The target is a Ysc84 actin-binding domain-containing protein from Gimesia sp., or possibly one domain of it: MPDKNTELWDSVCETDPNYTTTVNQRGGFTAIGAQYQVKCATEKFGPYGLGFGVRNETFKFVMEDRMVVYQAELYYKLKGEKGTLPIHSSATTSYGSRIDDDCIKKVATDAFTKGLSKLGFNADVFMGKFDDNKYVSTLESKYGVSNARKITTKGKNSTPSSSPSLDI

The starting binder is a nanobody (VHH) of 120 residues: QVQLQESGGGLVQAGGSLRLSCAASGSISSDDVMGWYRQAPGKQRELVAAIDSDGSTYYANSVKGRFTISRDNAANTVYLQMNSLKPEDTAVYYCNVVKNLGVLNLYNYWGQGTQVTVSS

Modelled complex:
Amino acid sequence: MPDKNTELWDSVCETDPNYTTTVNQRGGFTAIGAQYQVKCATEKFGPYGLGFGVRNETFKFVMEDRMVVYQAELYYKLKGEKGTLPIHSSATTSYGSRIDDDCIKKVATDAFTKGLSKLGFNADVFMGKFDDNKYVSTLESKYGVSNARKITTKGKNSTPSSSPSLDI
Amino acid sequence: QVQLQESGGGLVQAGGSLRLSCAASGSISSDDVMGWYRQAPGKQRELVAAIDSDGSTYYANSVKGRFTISRDNAANTVYLQMNSLKPEDTAVYYCNVVKNLGVLNLYNYWGQGTQVTVSS
Repeated sequence: MPDKNTELWDSVCETDPNYTTTVNQRGGFTAIGAQYQVKCATEKFGPYGLGFGVRNETFKFVMEDRMVVYQAELYYKLKGEKGTLPIHSSATTSYGSRIDDDCIKKVATDAFTKGLSKLGFNADVFMGKFDDNKYVSTLESKYGVSNARKITTKGKNSTPSSSPSLDI
Repeated sequence: QVQLQESGGGLVQAGGSLRLSCAASGSISSDDVMGWYRQAPGKQRELVAAIDSDGSTYYANSVKGRFTISRDNAANTVYLQMNSLKPEDTAVYYCNVVKNLGVLNLYNYWGQGTQVTVSS
């Protein structure tokens, strides 16, 4: 039986592999679909903006505008109680000579994803369990994804050493 | 609250190398952004290199290919490896850490600086 202190965590930590993608760039990592995480939080807390959401967002450009730092507050309602936690992220504003026109979205998405993971959402991915082929196969049997994932998971070595990112 | 101490500066011949270190008295977290600035006499302080929480880097055009910034969070230290040094690199080098403390404000911390002199 789950501990009462881990009740939320245990109810949301398992990730449906249908909503993951293996990213084959350097080292490899598992990415979690952006809408899937929002839907999971919606099922637990209610609608975005009412049951949970992000407020007090700030974007600050530092280091001669070569870095952007994001800070905000994630809020949620659970069983009539209100919770909050700080969320933050940072990113470079360029890739070499190329402007990174996604840097704002990247920091906001990263902060949100990691904020939810502190509550337990998709924690199995963040804890590296998707490197264990036996674990992933068990989930594929449970969720019915074994044929669809063979193409994406066999591209190259899947290493969970990097933090997952939320795709939008 | 955080104190930064630079080391590794000095006099070096053109074409030589130096490695600057910046040790922090408090812990450096994965959320902190770090950089190296330099200031030559009579000039404005300029950003030389920066590294974000995920290890992505920025370099000024004047140092690309010659300088490498890195961080060791376990040692609370940021480094600047300076190769192929030129007399134009002569300056006081300052470590900068922008700490994200989980509040809505960022805090800038600066080292006292270390002199780098490149003789021709």

The site lies mostly on the target's strands, which carry K60, R66, M67, V69, Q71, H88 and S90, with M63 and E64 in a loop. The nanobody's V33, Y37, L47, A50 and N96 gather around target M63, and its Y58 rests against target R66. From CDR1, D31 hydrogen bonds to target H88, while N100 and L106 of CDR3 meet target Q71.

Numbering runs sequentially along each chain and follows no antibody scheme. All structures and effects here come from computation, and none has been measured in an experiment. Each round makes one mutation in the nanobody and compares the result with the running best.

## Round 1: N96R

With N96R, near the base of CDR3, predicted affinity falls. The asparagine lies against target M63, whereas the arginine variant cannot be placed on the target with confidence. A long, charged side chain is probably a poor neighbour for a methionine that the binder already surrounds closely. The starting design remains the running best.

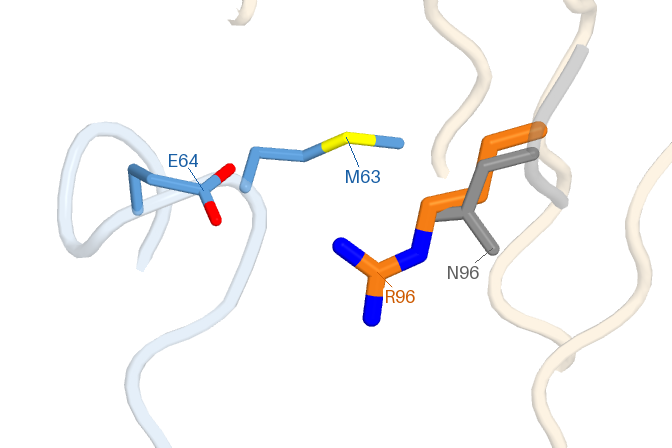
N96R beside target M63 and E64, with the old side chain in gray, the new one in orange and target residues in blue. Only one of the repeated predictions is pictured each time, with dashes for its possible hydrogen bonds; the text counts only contacts that most of the models share.

## Round 2: Y58E

Y58E in CDR2 makes the modelled interaction far weaker and is dropped. The tyrosine leans on target R66, and with glutamate there is no reliable bound structure to inspect. Although an acid might seem a natural partner for arginine, the result suggests that opposite charge cannot replace the broad surface of an aromatic ring.

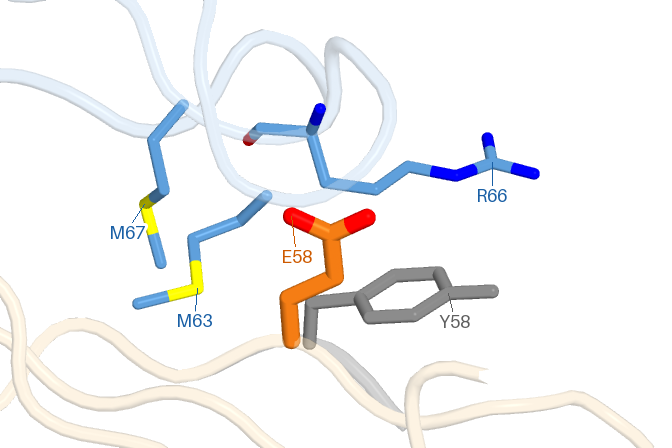
Y58E laid onto the earlier design's pose, with target M63, R66 and M67.

## Round 3: V33L

Computed binding goes up with V33L in CDR1. Valine touches target M63 and M67, and leucine keeps both while extending to target S90. Elsewhere, binder V98 comes into contact with target M63 as binder N96 leaves it, and binder S53 loses its hydrogen bond to target S90.

The extra carbon plausibly fills the space beside the methionines more fully, enough to outweigh the lost bond. V33L is carried forward.

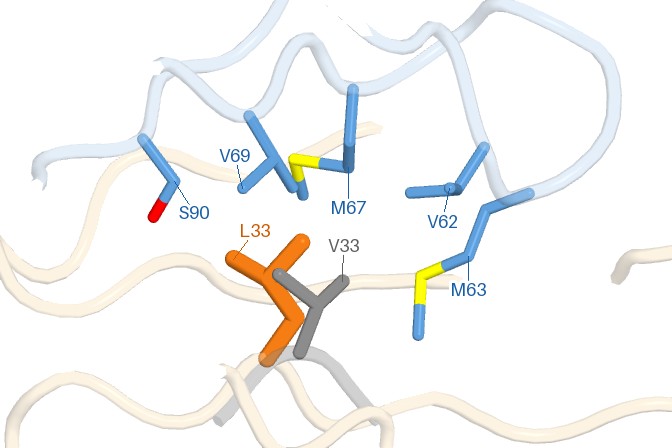
V33L among target V62, M63, M67, V69 and S90.

## Round 4: S56Y

S56Y in CDR2 leaves predicted affinity about where it was. Serine only grazes target M67 and T92, and the much larger tyrosine does no more. A backbone hydrogen bond appears between binder D31 and target S90, while another disappears between binder L104 and target Q71. The ring seems to find no useful surface, and serine stays.

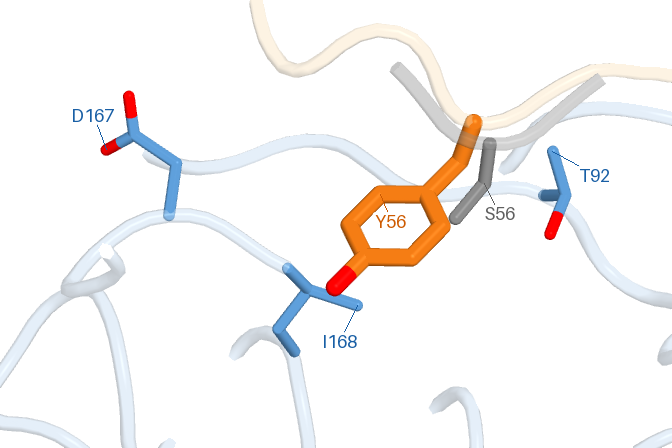
S56Y with target T92, D167 and I168.

## Round 5: Y58P

Y58P is predicted to impair binding severely. In the running best, the tyrosine both lies against target R66 and hydrogen bonds to it, while the proline variant has no dependable placement. Proline lacks the aromatic ring and the hydroxyl, and it may also distort the backbone. Since glutamate fares badly here too, losing the tyrosine is the likely common cause. Y58 is retained.

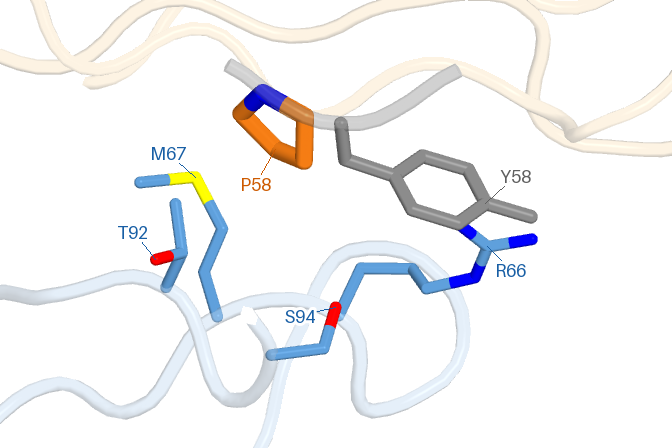
Y58P near target R66, M67, T92 and S94.

## Round 6: A50W

The modelled interaction gets much weaker with A50W in CDR2. Alanine sits in light contact with target M63 and M67, and with tryptophan the binder's position becomes uncertain. Light contact need not mean spare room: the bulky ring probably crowds the methionines or the binder's own side chains. The mutation is set aside.

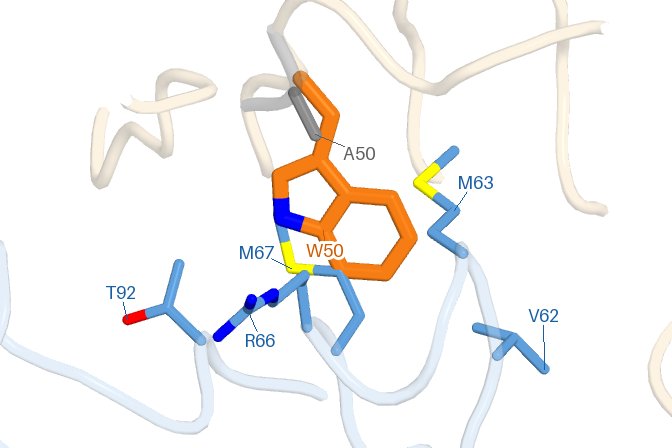
A50W superimposed on the earlier design's pose, with target V62, M63, R66, M67 and T92.

## Round 7: S56R

Computed binding holds steady with S56R. Where serine skims target M67 and T92, arginine forms a salt bridge with target D100, but also comes close to the positive charge of target K106. The attraction and repulsion may roughly cancel, a reminder to look at all the neighbours of a new charge. The running best still carries only V33L.

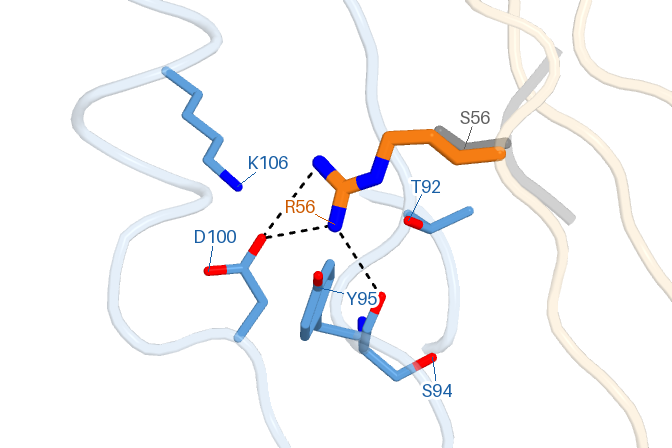
S56R with target T92, S94, Y95, D100 and K106.

## Round 8: N100I

With N100I in CDR3, predicted affinity rises sharply. Asparagine touches target Q71 and hydrogen bonds to it. Isoleucine gives up that bond but lies against target V69 and H88 as well as Q71. Further along the loop, binder L101 gains a backbone hydrogen bond to target Q71 as binder L104 loses its own, and binder V103 settles onto target A72 and P86.

A branched, nonpolar side chain appears to suit this strand surface, and it may help seat the rest of CDR3, whose backbone can still satisfy the target's glutamine. N100I joins V33L in the running best.

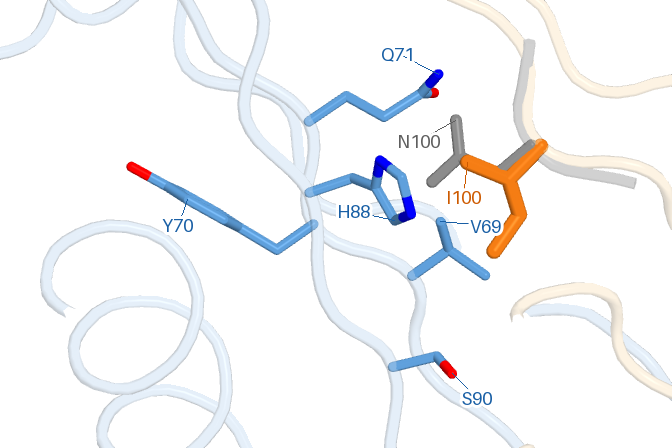
N100I beside target V69, Y70, Q71, H88 and S90.

## Round 9: L104Y

L104Y in CDR3 is expected neither to help nor to hurt. Both residues make a backbone hydrogen bond to target K60, and tyrosine additionally touches and hydrogen bonds to target N56. These added contacts bring no evident benefit, perhaps because the position contributes mainly through its backbone. Leucine stays.

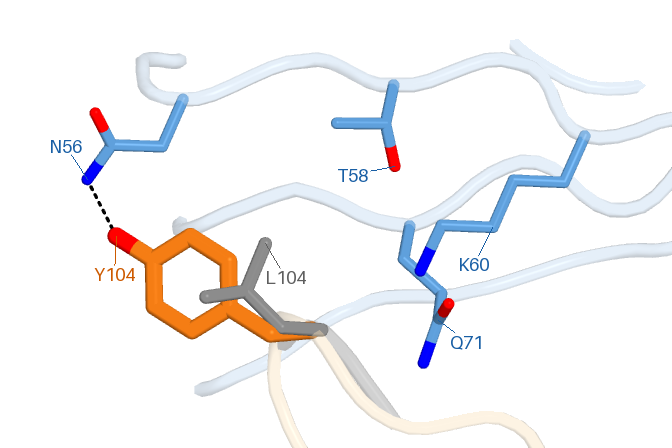
L104Y with target N56, T58, K60 and Q71.

## Round 10: L33W

Computed binding goes down steeply with L33W. Leucine fits against target M63, M67 and S90, but the tryptophan variant yields no trustworthy complex. Taken with valine, this suggests a space of limited size, which valine underfills and tryptophan overfills. The running best keeps L33.

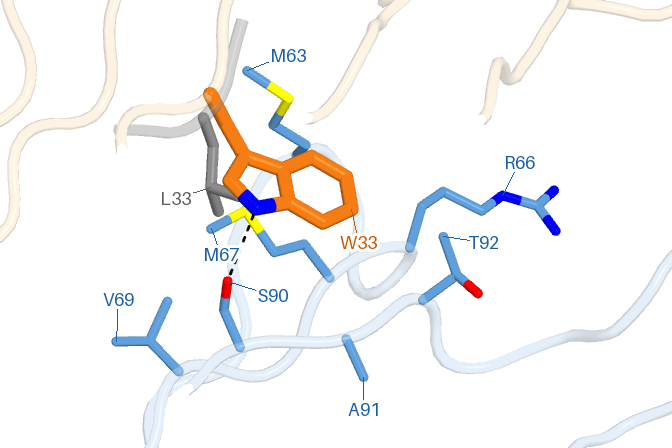
L33W among target M63, R66, M67, V69, S90, A91 and T92.

## Round 11: T57H

T57H in CDR2 leaves the modelled interaction essentially unchanged and is not kept. Threonine and histidine each make only glancing contact with target T92. A salt bridge appears between binder D54 and target K114, but it may be too exposed to water to add much.

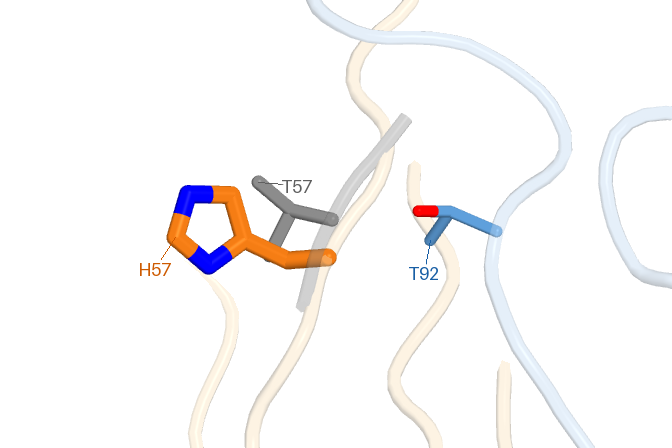
T57H next to target T92.

## Round 12: T57L

Predicted affinity stays level with T57L. Like threonine, leucine merely brushes target T92, and the bridge from binder D54 to target K114 shows up again. A nonpolar side chain usually pays off when it is buried, and this position seems to offer little to bury it against. Threonine remains.

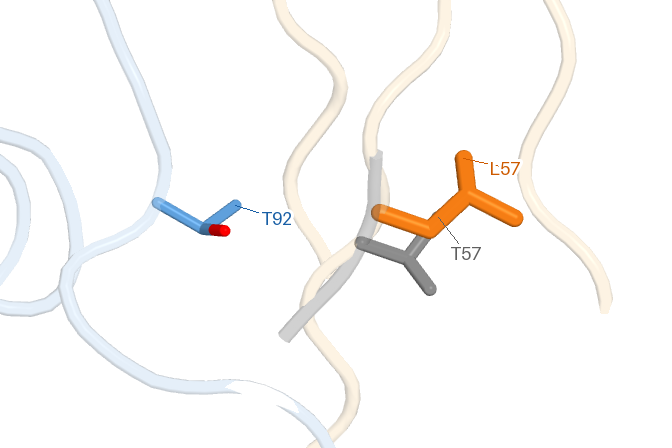
T57L next to target T92.

## Round 13: V103H

V103H in CDR3 is expected to hurt binding badly. Valine rests on target A72 and P86, whereas histidine keeps only A72. The nanobody also shifts on the target, and its L101 loses the backbone hydrogen bond to target Q71. Alanine and proline form a small nonpolar patch, which probably accommodates valine better than a larger, polar ring. The mutation is discarded.

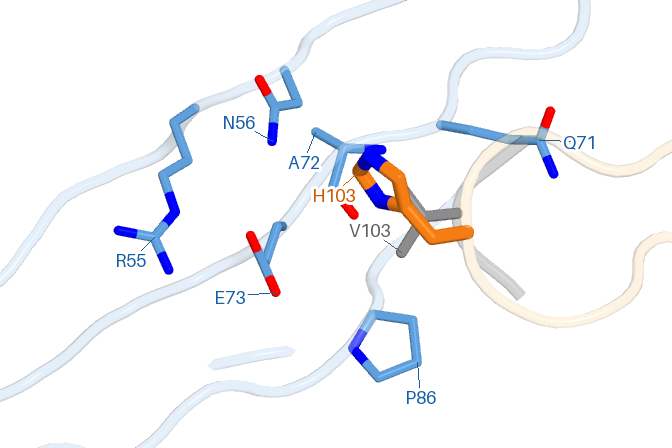
V103H with target R55, N56, Q71, A72, E73 and P86.

## Round 14: Y107E

Y107E, further along CDR3, makes little difference to computed binding. Neither residue has a consistent contact with the target, which may be why so drastic a change in chemistry is tolerated. Binder L104 and L106 gain contacts with target T58 and Q71 respectively, while binder L101 loses its backbone hydrogen bond to target Q71. The running best is unchanged.

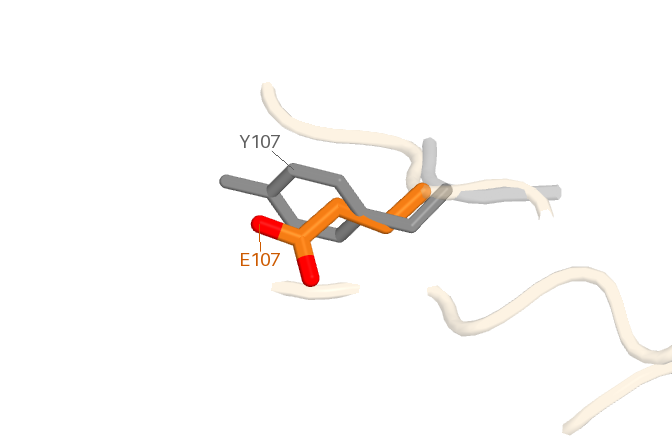
Y107E, with no target residue close enough to be drawn.

## Round 15: D31E

With D31E in CDR1, the modelled interaction is about as strong as before. Aspartate touches target H88 and hydrogen bonds to it, and glutamate does the same. The carboxylate apparently reaches the histidine at either chain length, so the extra carbon adds nothing. D31 stays.

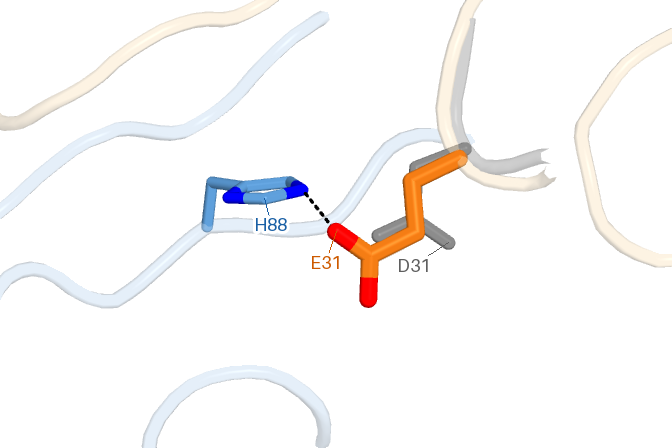
D31E beside target H88.

## Round 16: T57Q

T57Q has no appreciable effect on predicted affinity and is left behind. Glutamine, like threonine, hardly reaches target T92, and this time binder D54 forms a salt bridge with target R26. With histidine, leucine and glutamine all neutral, position 57 looks peripheral, and the changing partners of binder D54 suggest that its salt bridges are loose.

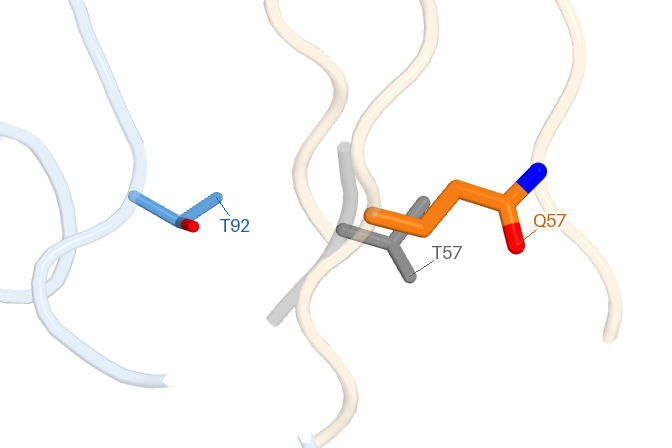
T57Q next to target T92.

## Round 17: V103E

Predicted affinity falls a long way with V103E. Valine covers target A72 and P86, while the glutamate variant settles into no convincing arrangement. As with histidine, a larger, polar side chain probably mismatches the nonpolar patch, and repulsion from target E73 could add to the cost. Valine is retained.

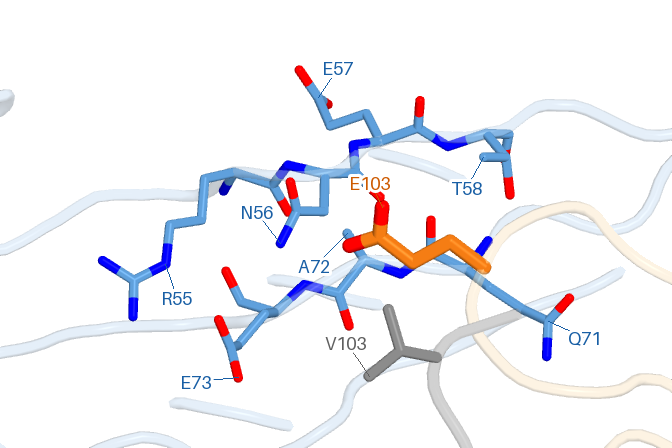
V103E laid onto the earlier design's pose, with target R55, N56, E57, T58, Q71, A72 and E73.

## Round 18: D52L

D52L in CDR2 is predicted to improve binding. Aspartate contacts only target M67, while leucine spans target M67, S90 and A91. Other binder residues gain contacts too: L33 with target V69, A50 with target M63, and V103 with target E73.

Holding a carboxylate against methionine likely costs it some of its bound water, a price leucine avoids while covering more surface. D52L is carried forward.

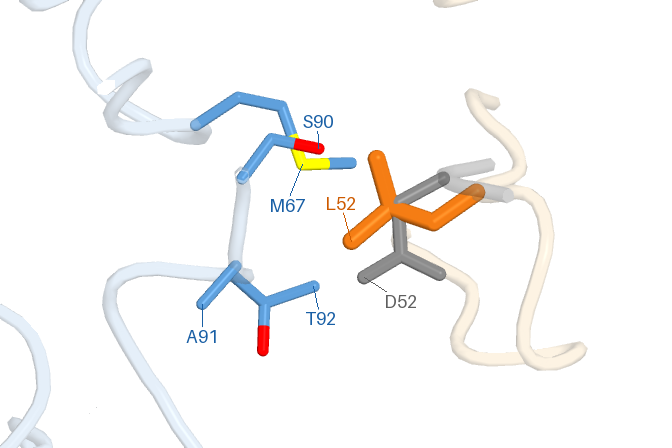
D52L beside target M67, S90, A91 and T92.

## What this target wants

The best design overall combines V33L, N100I and D52L. Its computed binding is far stronger than that of the start, and its interface is predicted with confidence.

Its sequence is: QVQLQESGGGLVQAGGSLRLSCAASGSISSDDLMGWYRQAPGKQRELVAAILSDGSTYYANSVKGRFTISRDNAANTVYLQMNSLKPEDTAVYYCNVVKILGVLNLYNYWGQGTQVTVSS

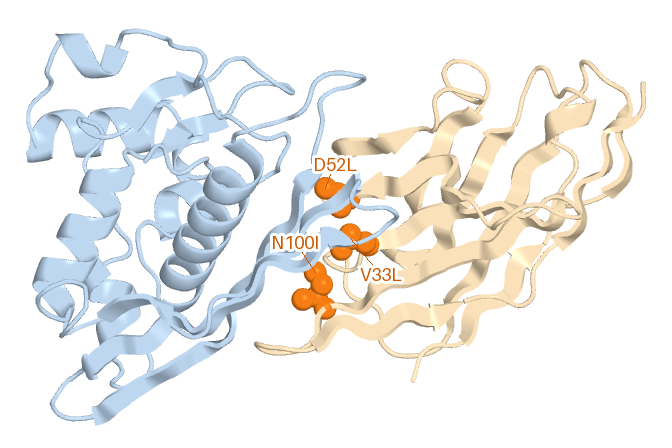
The whole final complex, with the target in pale blue, the binder in pale orange and the side chains that differ from the start as orange spheres.

The predictions favor medium-sized, nonpolar side chains over the target surface running from M63 and M67 to V69, H88 and S90. On the binder, that means leucine at 33 and 52 and isoleucine at 100, with L47, a small A50 and V98 around target M63. They also favor a compact valine at 103 against target A72 and P86, and tyrosine at 58 against target R66.

Hydrogen bonds complete the modelled interface. Either acidic residue at binder position 31 serves target H88, while backbone hydrogen bonds tie CDR3 to target Q71 and K60, and binder L47 to target E64. Binder positions 56, 57, 104 and 107 tolerate the substitutions tried but gain nothing from them, even when a new salt bridge appears.

The changes to avoid in the binder are those expected to crowd or mismatch the central contacts: tryptophan at 33 or 50, arginine at 96, histidine or glutamate at 103, and glutamate or proline in place of Y58. Across this site, the predictions reward nonpolar side chains sized to the space available.